Refining an antibody against the WWE domain of DTX2

The target is the WWE domain of the human probable E3 ubiquitin-protein ligase DTX2: SLVQVYTSPAAVAVWEWQDGLGTWHPYSATVCSFIEQQFVQQKGQRFGLGSLAHSIPLGQADPSLAPYIIDLPSWTQFRQDTGTMRAVRR

The starting binder is an antibody Fv, made of heavy and light variable domains: VH: QITLKESGPTLVKPTQTLTLTCTVSGFSVSTSVVHWIRQPPGKALEWLGVILGSGYTRYNAAFMSRLTITKDNSKNQVVLTMNNMDPVDTATYYCARFGGGIMANFYWGQGTLVTVSS VL: DIQMTQSPSSLSASVGDRVTITCKASQDVDDYLAWYQQKPGKAPKLLIYDASNRATGVPDRFSGSGYGTDFTFTISSLQPEDIATYFCQQLASSPYTFGQGTKLEIK

Co-folded model of the target and the binder:
Amino acid sequence: SLVQVYTSPAAVAVWEWQDGLGTWHPYSATVCSFIEQQFVQQKGQRFGLGSLAHSIPLGQADPSLAPYIIDLPSWTQFRQDTGTMRAVRR
Amino acid sequence: QITLKESGPTLVKPTQTLTLTCTVSGFSVSTSVVHWIRQPPGKALEWLGVILGSGYTRYNAAFMSRLTITKDNSKNQVVLTMNNMDPVDTATYYCARFGGGIMANFYWGQGTLVTVSS
Amino acid sequence: DIQMTQSPSSLSASVGDRVTITCKASQDVDDYLAWYQQKPGKAPKLLIYDASNRATGVPDRFSGSGYGTDFTFTISSLQPEDIATYFCQQLASSPYTFGQGTKLEIK
């Protein structure tokens, strides 16, 4: 018998950061998947009263982004060595 | 309507600890970037530190040995604590919301004057 | 720390004049620069962000330009209500330092 299983991947959100000219730039597919995984996990988890959302260290997905985190609750890309901040959207 | 309001003592003696509370309305501190800035009378503004939505903090190195910024998400408040106050710390203290986006509106509280004297 | 130096420190001009204020950063800040207006006893009001973008509700006579270390703020036609102190702030690297201010008066 013929078995064909179509499993559509979950829609992968494109995450973007905004430069100083107002232009939005997508993260790489690997980084987007990493951010989305953390985003979905944080929304689906309920732990302890008063737990804070974690920052997403982009260096774990792409070593060239080691200085950057996404502060997801405030929708901010933060560069830890300088303090530079850029907006993030989904 | 977005507002920020600073509250706390207006007079502090040298060596005492200052605690100021920024109470916000129209947005949540759990999802916002909030800064503390001060302005000594007649002088330039000085950035003190920032707290991100996650609770991550960063401080001006000139003050970091005696400065702490915390928040209480349930009360929608950000708290500045500054130890070992000195008369040179007399200033108007502001909390402000601004961050890394292209969003056009930075929001500042009205400020509170803190005088440090015997 | 990045130092922000404004010129001039004070300025007197007539209604209708074009006013120019400059900020110079001690290090490259790209376009991470804001301009503020502050009237006595009031909190700063944002006029320009990211060097050249007017904040919401800010009149067209206010503009900013520059990139890197040299920035210019311009009022194209001075109005009586523009009496204030103006200053810049770099947001490229913490501490996010401010210029010392330019006091603008009408003569």

Binder residues are marked HC or LC for the heavy or light chain, and unmarked residues belong to the target. Numbering runs sequentially along each chain and follows no antibody scheme. All structures and outcomes here are computed predictions, untested by experiment.

The site mixes charged side chains, nonpolar surface and exposed backbone. At the start, CDR-H2 hydrogen-bonds to Asp71 and gathers HC Leu52, HC Tyr56 and HC Arg58 around Phe78. CDR-L3 follows the stretch from Thr82 to Met85, while CDR-L1 meets Gly20 and Arg86. This design is the first baseline, and each step is built on and compared with the best design so far.

The first step puts alanine in place of HC Ser30 and aspartate in place of LC Ser93. The variant is predicted to bind about as well as the baseline. HC residue 30 only grazes Pro73 in either form. The aspartate rests against Thr82 but loses serine's hydrogen bond to its backbone. New backbone bonds from CDR-H3 to Met85 and Arg86 may compensate. Neither replacement is kept.

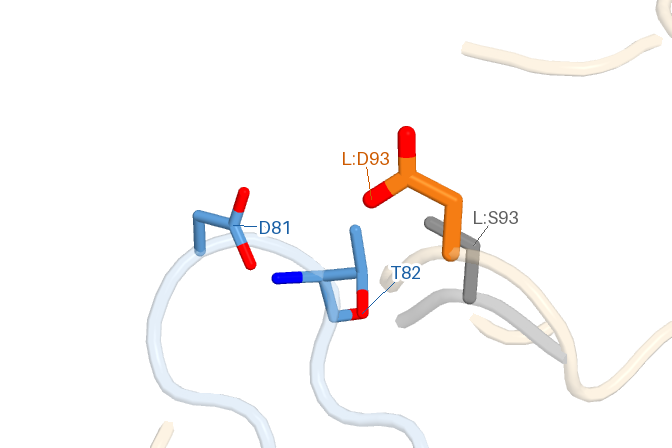
Aspartate in place of LC Ser93 near Asp81 and Thr82, with the old side chain gray, the new one orange and target residues blue. These views use one predicted model apiece and draw its polar contacts as dashes; the text goes by what most predictions agree on, which may be fewer bonds.

With glycine in place of LC Ala92 and alanine in place of LC Ser94, the binder is predicted to stick to the target as well as the baseline. These positions bond to Thr84 and Thr82, respectively, through their main chains. The bonds survive, which probably explains why the side chains can be trimmed. The baseline stays.

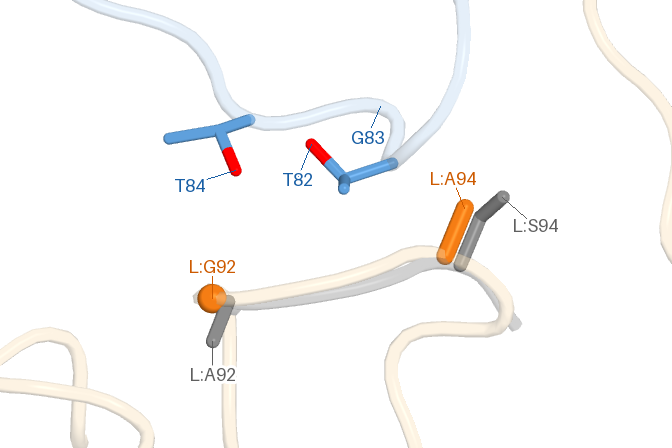
Glycine in place of LC Ala92 and alanine in place of LC Ser94, beside Thr82, Gly83 and Thr84.

Next come glycine in place of HC Leu52 and serine in place of LC Tyr32. There is reason to expect that they make binding weaker. The leucine lies against Asp71 and Phe78, whereas glycine scarcely reaches Asp71. The tyrosine contacts Thr84 and Arg86 and hydrogen-bonds to the latter, whereas serine only brushes Arg86. Lost surface contact is the likely cost, though either replacement could be responsible. Both are dropped.

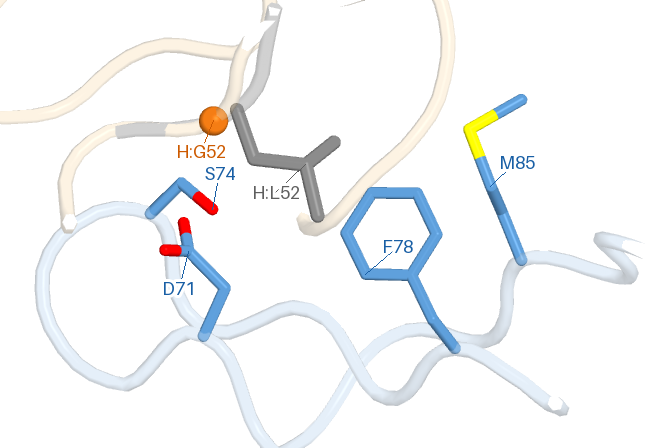
Glycine in place of HC Leu52, with Asp71, Ser74, Phe78 and Met85.

The fourth step combines methionine in place of HC Ser30, phenylalanine in place of HC Tyr56 and serine in place of HC Ile102. Calculations indicate that the set is neutral toward complex formation. Phenylalanine keeps the contact with Phe78 and also meets Ile69, suggesting that the ring matters more than the hydroxyl. Methionine reaches Leu49, and HC residue 102 has no lasting contact in either form. The baseline is unchanged.

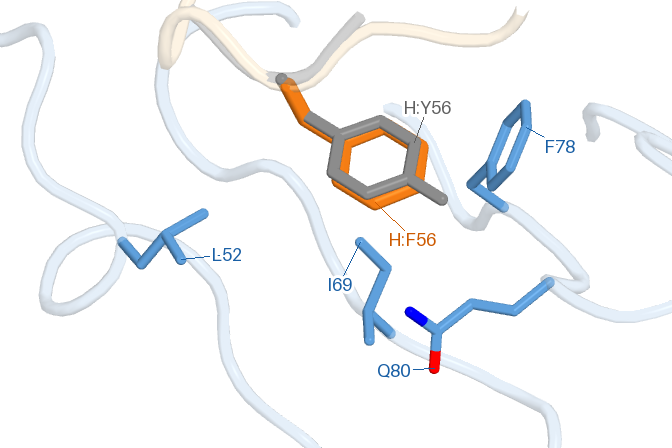
Phenylalanine in place of HC Tyr56, among the target's Leu52, Ile69, Phe78 and Gln80.

A variant with alanine in place of HC Ser54 and arginine in place of LC Asp31 is predicted to bind more avidly than the baseline. Alanine gives up serine's side-chain hydrogen bonds to Ser55 and Asp71, keeps the backbone bond to Asp71, and nestles against His54 as well as Pro73. Arginine trades a Gly20 contact and a salt bridge with Arg86 for contact with Leu21. Polar groups must shed water to pair up, so nonpolar contact may be the better bargain here, although the two effects cannot be separated. Both replacements enter the baseline.

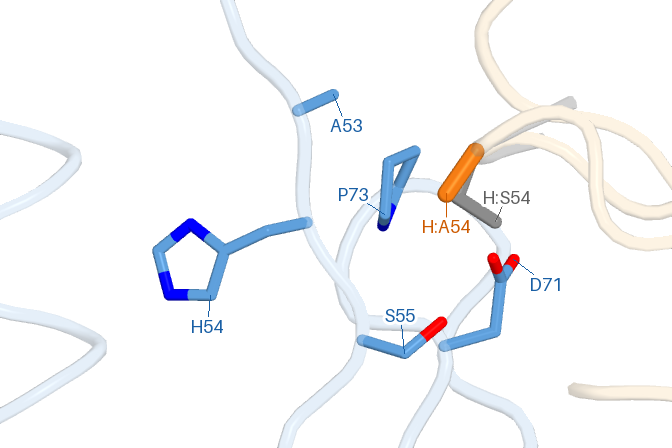
Alanine in place of HC Ser54, near the target's His54, Ser55, Asp71 and Pro73.

The sixth step puts serine in place of HC Ala54 and glycine in place of LC Ala92. As modelled, this binder probably sticks worse than the baseline. Serine recovers its bonds to Ser55 and Asp71 but loses the contact with the target's His54, while glycine keeps the backbone bond to Thr84. Added hydrogen bonds, it seems, need not improve an interface. Neither replacement is kept.

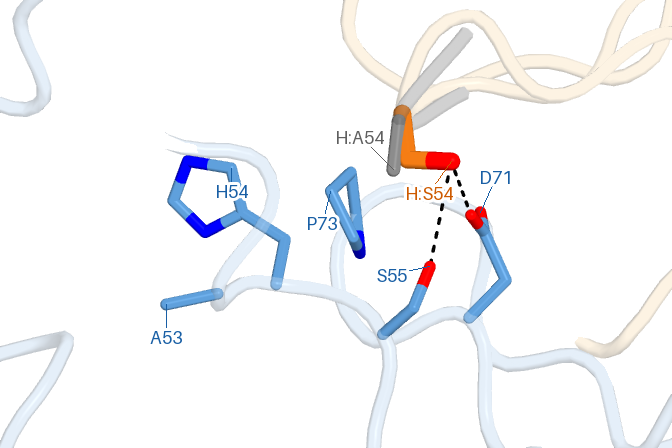
Serine in place of HC Ala54, with the target's Ala53, His54, Ser55, Asp71 and Pro73.

Serine in place of HC Ala54 is now joined by alanine in place of HC Ser30 and aspartate in place of LC Ser93. Together they can be expected to weaken binding. Serine again leaves the target's His54, this time gaining backbone bonds to the target's Ser51 and Leu52. Aspartate bonds to Thr84 instead of the Thr82 backbone, and HC Ala30 only skims Pro73. Since those two replacements are neutral together in the first step, suspicion falls on the serine, though the background differs. The baseline stands.

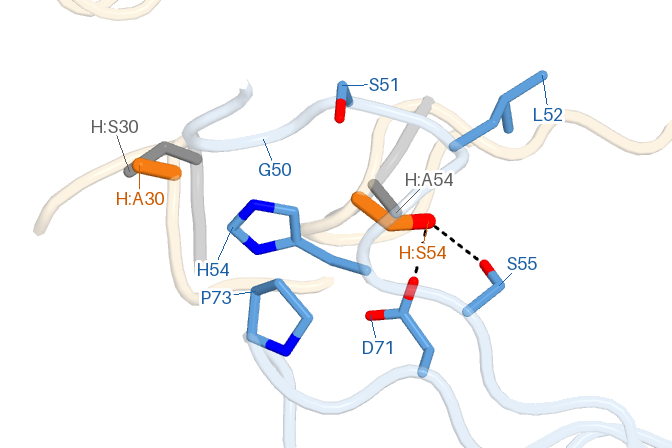
Serine in place of HC Ala54 and alanine in place of HC Ser30, near the target's Ser51, Leu52, Ser55, Asp71 and Pro73.

The eighth step pairs serine in place of HC Ala54 with threonine in place of HC Gly101. By calculation, the pair neither favors nor disfavors the complex. Serine exchanges contact with the target's His54 for a side-chain bond to Asp71. Threonine leans on Trp75 but loses glycine's backbone bonds to Ser74 and Trp75. These trades may cancel, or each may be small. Neither is carried forward.

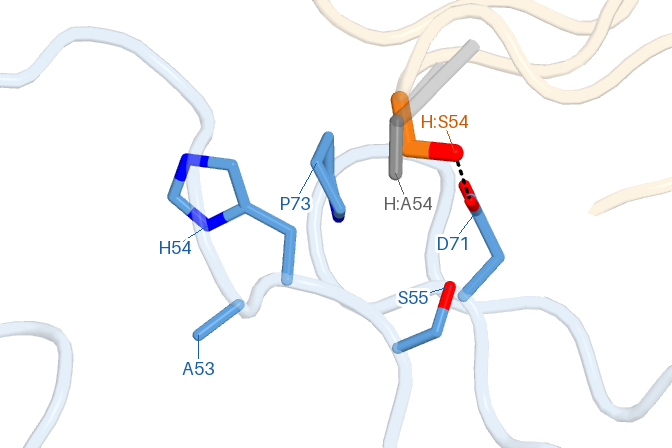
Serine in place of HC Ala54, shown with the target's His54, Asp71 and Pro73.

Another variant has serine in place of HC Ala54, leucine in place of HC Arg58 and aspartate in place of LC Arg31. It is expected to bind far less avidly than the baseline. Leucine still meets Phe78 but lacks arginine's contacts with Thr82 and Gly83 and its bonds to the backbone of Gln80 and Asp81. The other two replacements undo the fifth step, restoring the Asp71 side-chain bond and the Arg86 salt bridge while losing the target's His54 and Leu21. The large decline therefore cannot be assigned to leucine alone. All three are discarded.

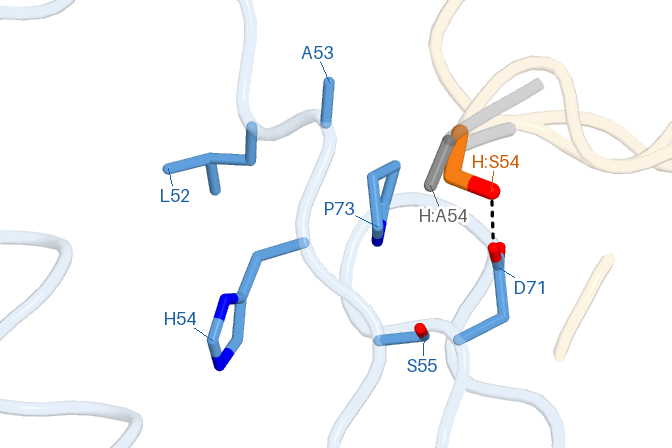
Serine in place of HC Ala54, beside the target's Leu52, Ala53, Asp71 and Pro73.

The binder bearing arginine in place of HC Gly101, aspartate in place of LC Arg31 and alanine in place of LC Ser94 is predicted to stick as well as the baseline. HC Arg101 forgoes the backbone bonds to Ser74 and Trp75 and bonds instead to Gln18 and the backbone of Asp19. That may offset the aspartate, which loses Leu21 and only grazes Gly20. Alanine preserves the main-chain bond to Thr82. The baseline is retained.

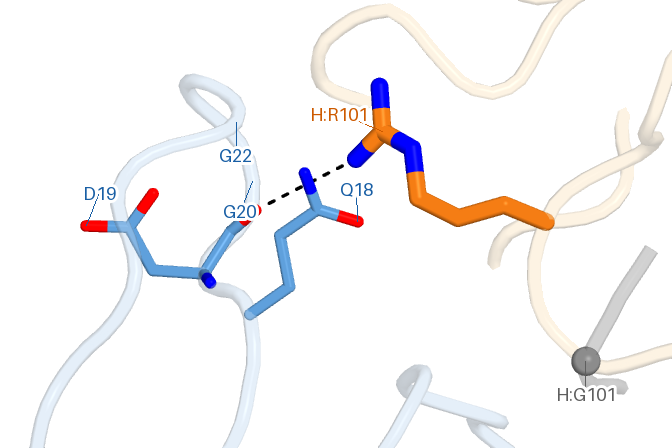
Arginine in place of HC Gly101 near Gln18, Asp19, Gly20 and Gly22, with the old binder laid onto the new pose.

The eleventh step puts serine in place of HC Ala54 and glutamate in place of HC Gly101. There is reason to expect binding that is neither stronger nor weaker. Serine bonds to Asp71 and lies against the target's Ala53 rather than His54. Glutamate keeps the backbone bond to Ser74 and touches Trp75 without bonding to it. HC position 101 thus appears to accept either charge with no clear benefit. Neither replacement is adopted.

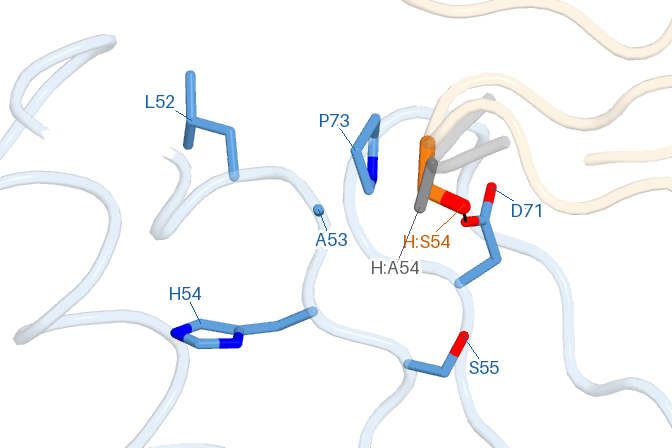
Serine in place of HC Ala54, with the target's Leu52 to Ser55, Asp71 and Pro73.

Serine in place of HC Ala54 is then combined with tyrosine in place of HC Phe98. Calculations indicate no clear effect on complex formation. Serine loses the target's His54 but hydrogen-bonds to Asp71 and the backbone of Ala53, possibly an even exchange. Neither ring at HC position 98 engages the target consistently. The baseline remains.

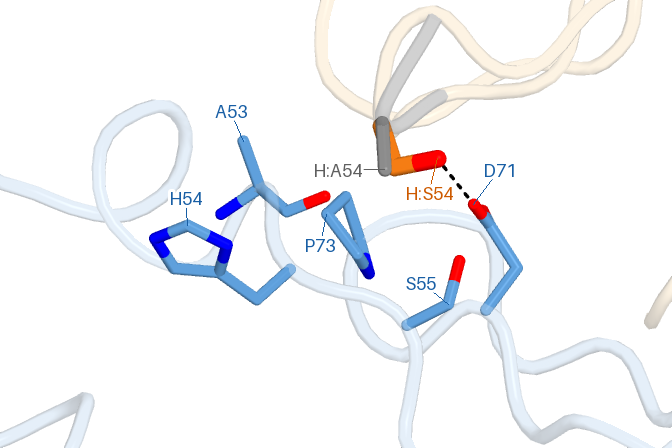
Serine in place of HC Ala54, next to the target's Ala53, His54, Asp71 and Pro73.

A variant with asparagine in place of HC Arg58 and serine in place of HC Met103 is predicted to bind more avidly than the baseline. Asparagine keeps the Phe78 contact but gives up arginine's interactions from Gln80 to Gly83. Serine loses methionine's faint touch on Ala87, and elsewhere HC Ala54 gains contact with the target's Ala53. These contacts do not readily explain the gain, but they suggest that arginine's hydrogen bonds are dispensable. Both replacements join the baseline.

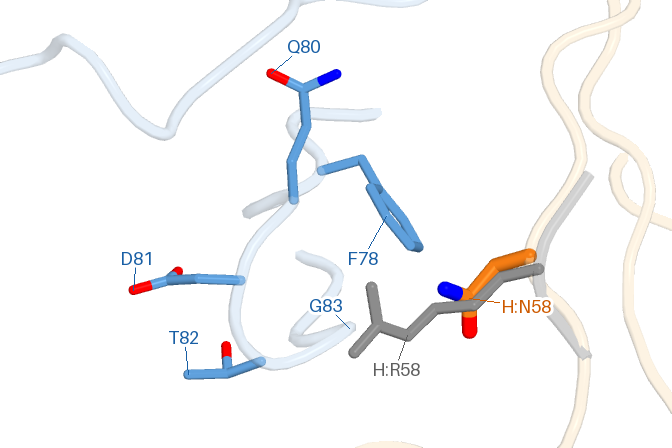
Asparagine in place of HC Arg58, with Phe78 and Gln80 to Gly83.

With serine in place of HC Ala54 and arginine in place of HC Gly101, the binder is expected to hold the target as well as this new baseline. Serine loses the target's Ala53 but keeps His54 and Pro73, and adds bonds to Ser55 and Asp71. HC residue 101 only brushes Gln18 and Ala87, whether glycine or arginine, so the long side chain seems to add little. Neither is kept.

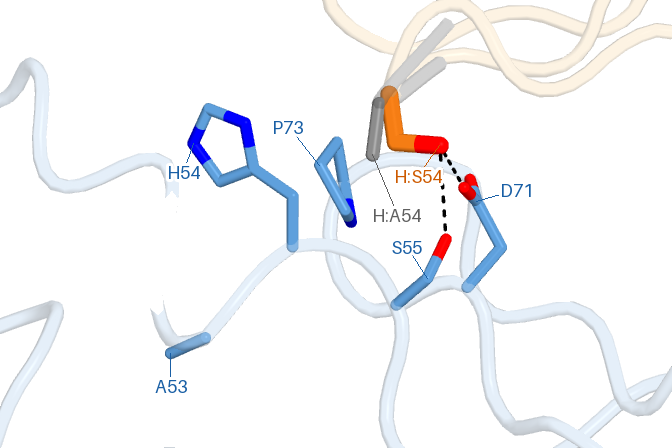
Serine in place of HC Ala54, among the target's Ala53, His54, Ser55, Asp71 and Pro73.

The fifteenth step puts methionine in place of HC Val34, methionine in place of HC Ser103 and alanine in place of LC Ser94. There is reason to expect that they make binding stronger. Neither heavy-chain position has a persistent target contact before or after, and alanine keeps the backbone bond to Thr82. LC Arg31 gains contact with Gly20, but this hardly identifies a cause, and an indirect effect on loop shape is only a possibility. All three replacements are kept.

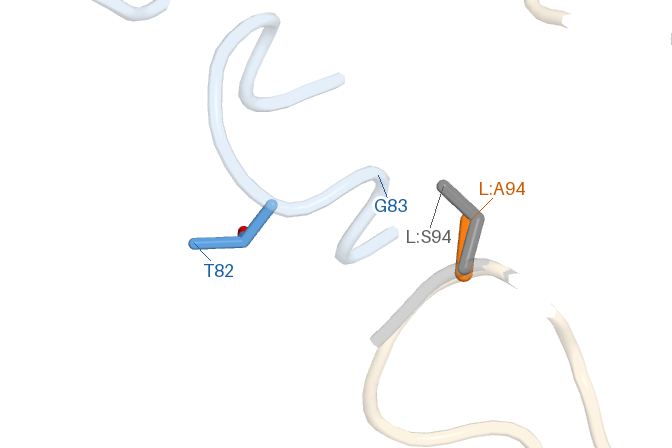
Alanine in place of LC Ser94, beside Thr82 and Gly83.

This baseline is the best design overall: VH: QITLKESGPTLVKPTQTLTLTCTVSGFSVSTSVMHWIRQPPGKALEWLGVILGAGYTNYNAAFMSRLTITKDNSKNQVVLTMNNMDPVDTATYYCARFGGGIMANFYWGQGTLVTVSS VL: DIQMTQSPSSLSASVGDRVTITCKASQDVDRYLAWYQQKPGKAPKLLIYDASNRATGVPDRFSGSGYGTDFTFTISSLQPEDIATYFCQQLASAPYTFGQGTKLEIK

It differs from the start by HC Met34, HC Ala54, HC Asn58, LC Arg31 and LC Ala94, with HC position 103 back to its original methionine. It is predicted to bind far better than the starting design, although the modelled interface is only moderately certain.

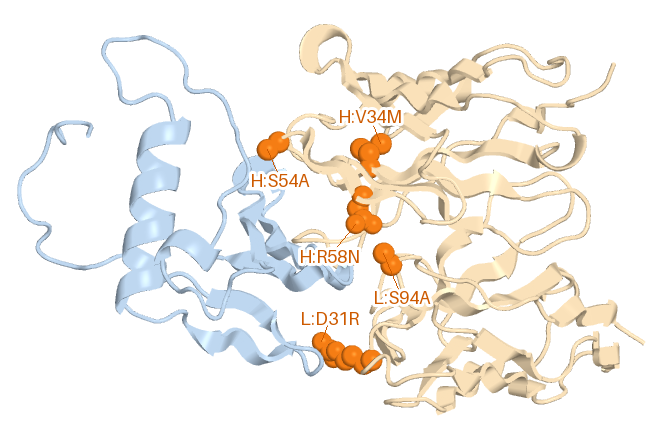
The whole final complex, with the target pale blue, the binder pale orange and side chains that differ from the start as orange spheres.

The predictions favor a binder that covers Phe78 with CDR-H2, using a bulky nonpolar side chain at HC position 52 and an aromatic ring at HC position 56, while the backbone of HC Gly53 and HC Ala54 holds Asp71. Alanine is the safer choice at HC position 54, since variants restoring serine range from neutral to far worse and never improve. At HC position 58, asparagine accompanies a gain and leucine a large loss, though neither is tested alone.

On the light chain, the predictions favor LC Tyr32 against Arg86 and LC Arg31 against Gly20 and Leu21, with LC Asp30 supplying the salt bridge to Arg86. Small residues at LC positions 92 to 94 suit the largely backbone-mediated bonds to Thr82 and Thr84, and LC Tyr96 covers Gly83 and Met85. HC Met34 is worth retaining as part of a favorable combination, whereas enlarging HC Gly101 shows no clear benefit. The predictions argue against shrinking HC Leu52 and LC Tyr32 together, and against choosing a side chain merely because it adds a hydrogen bond or salt bridge.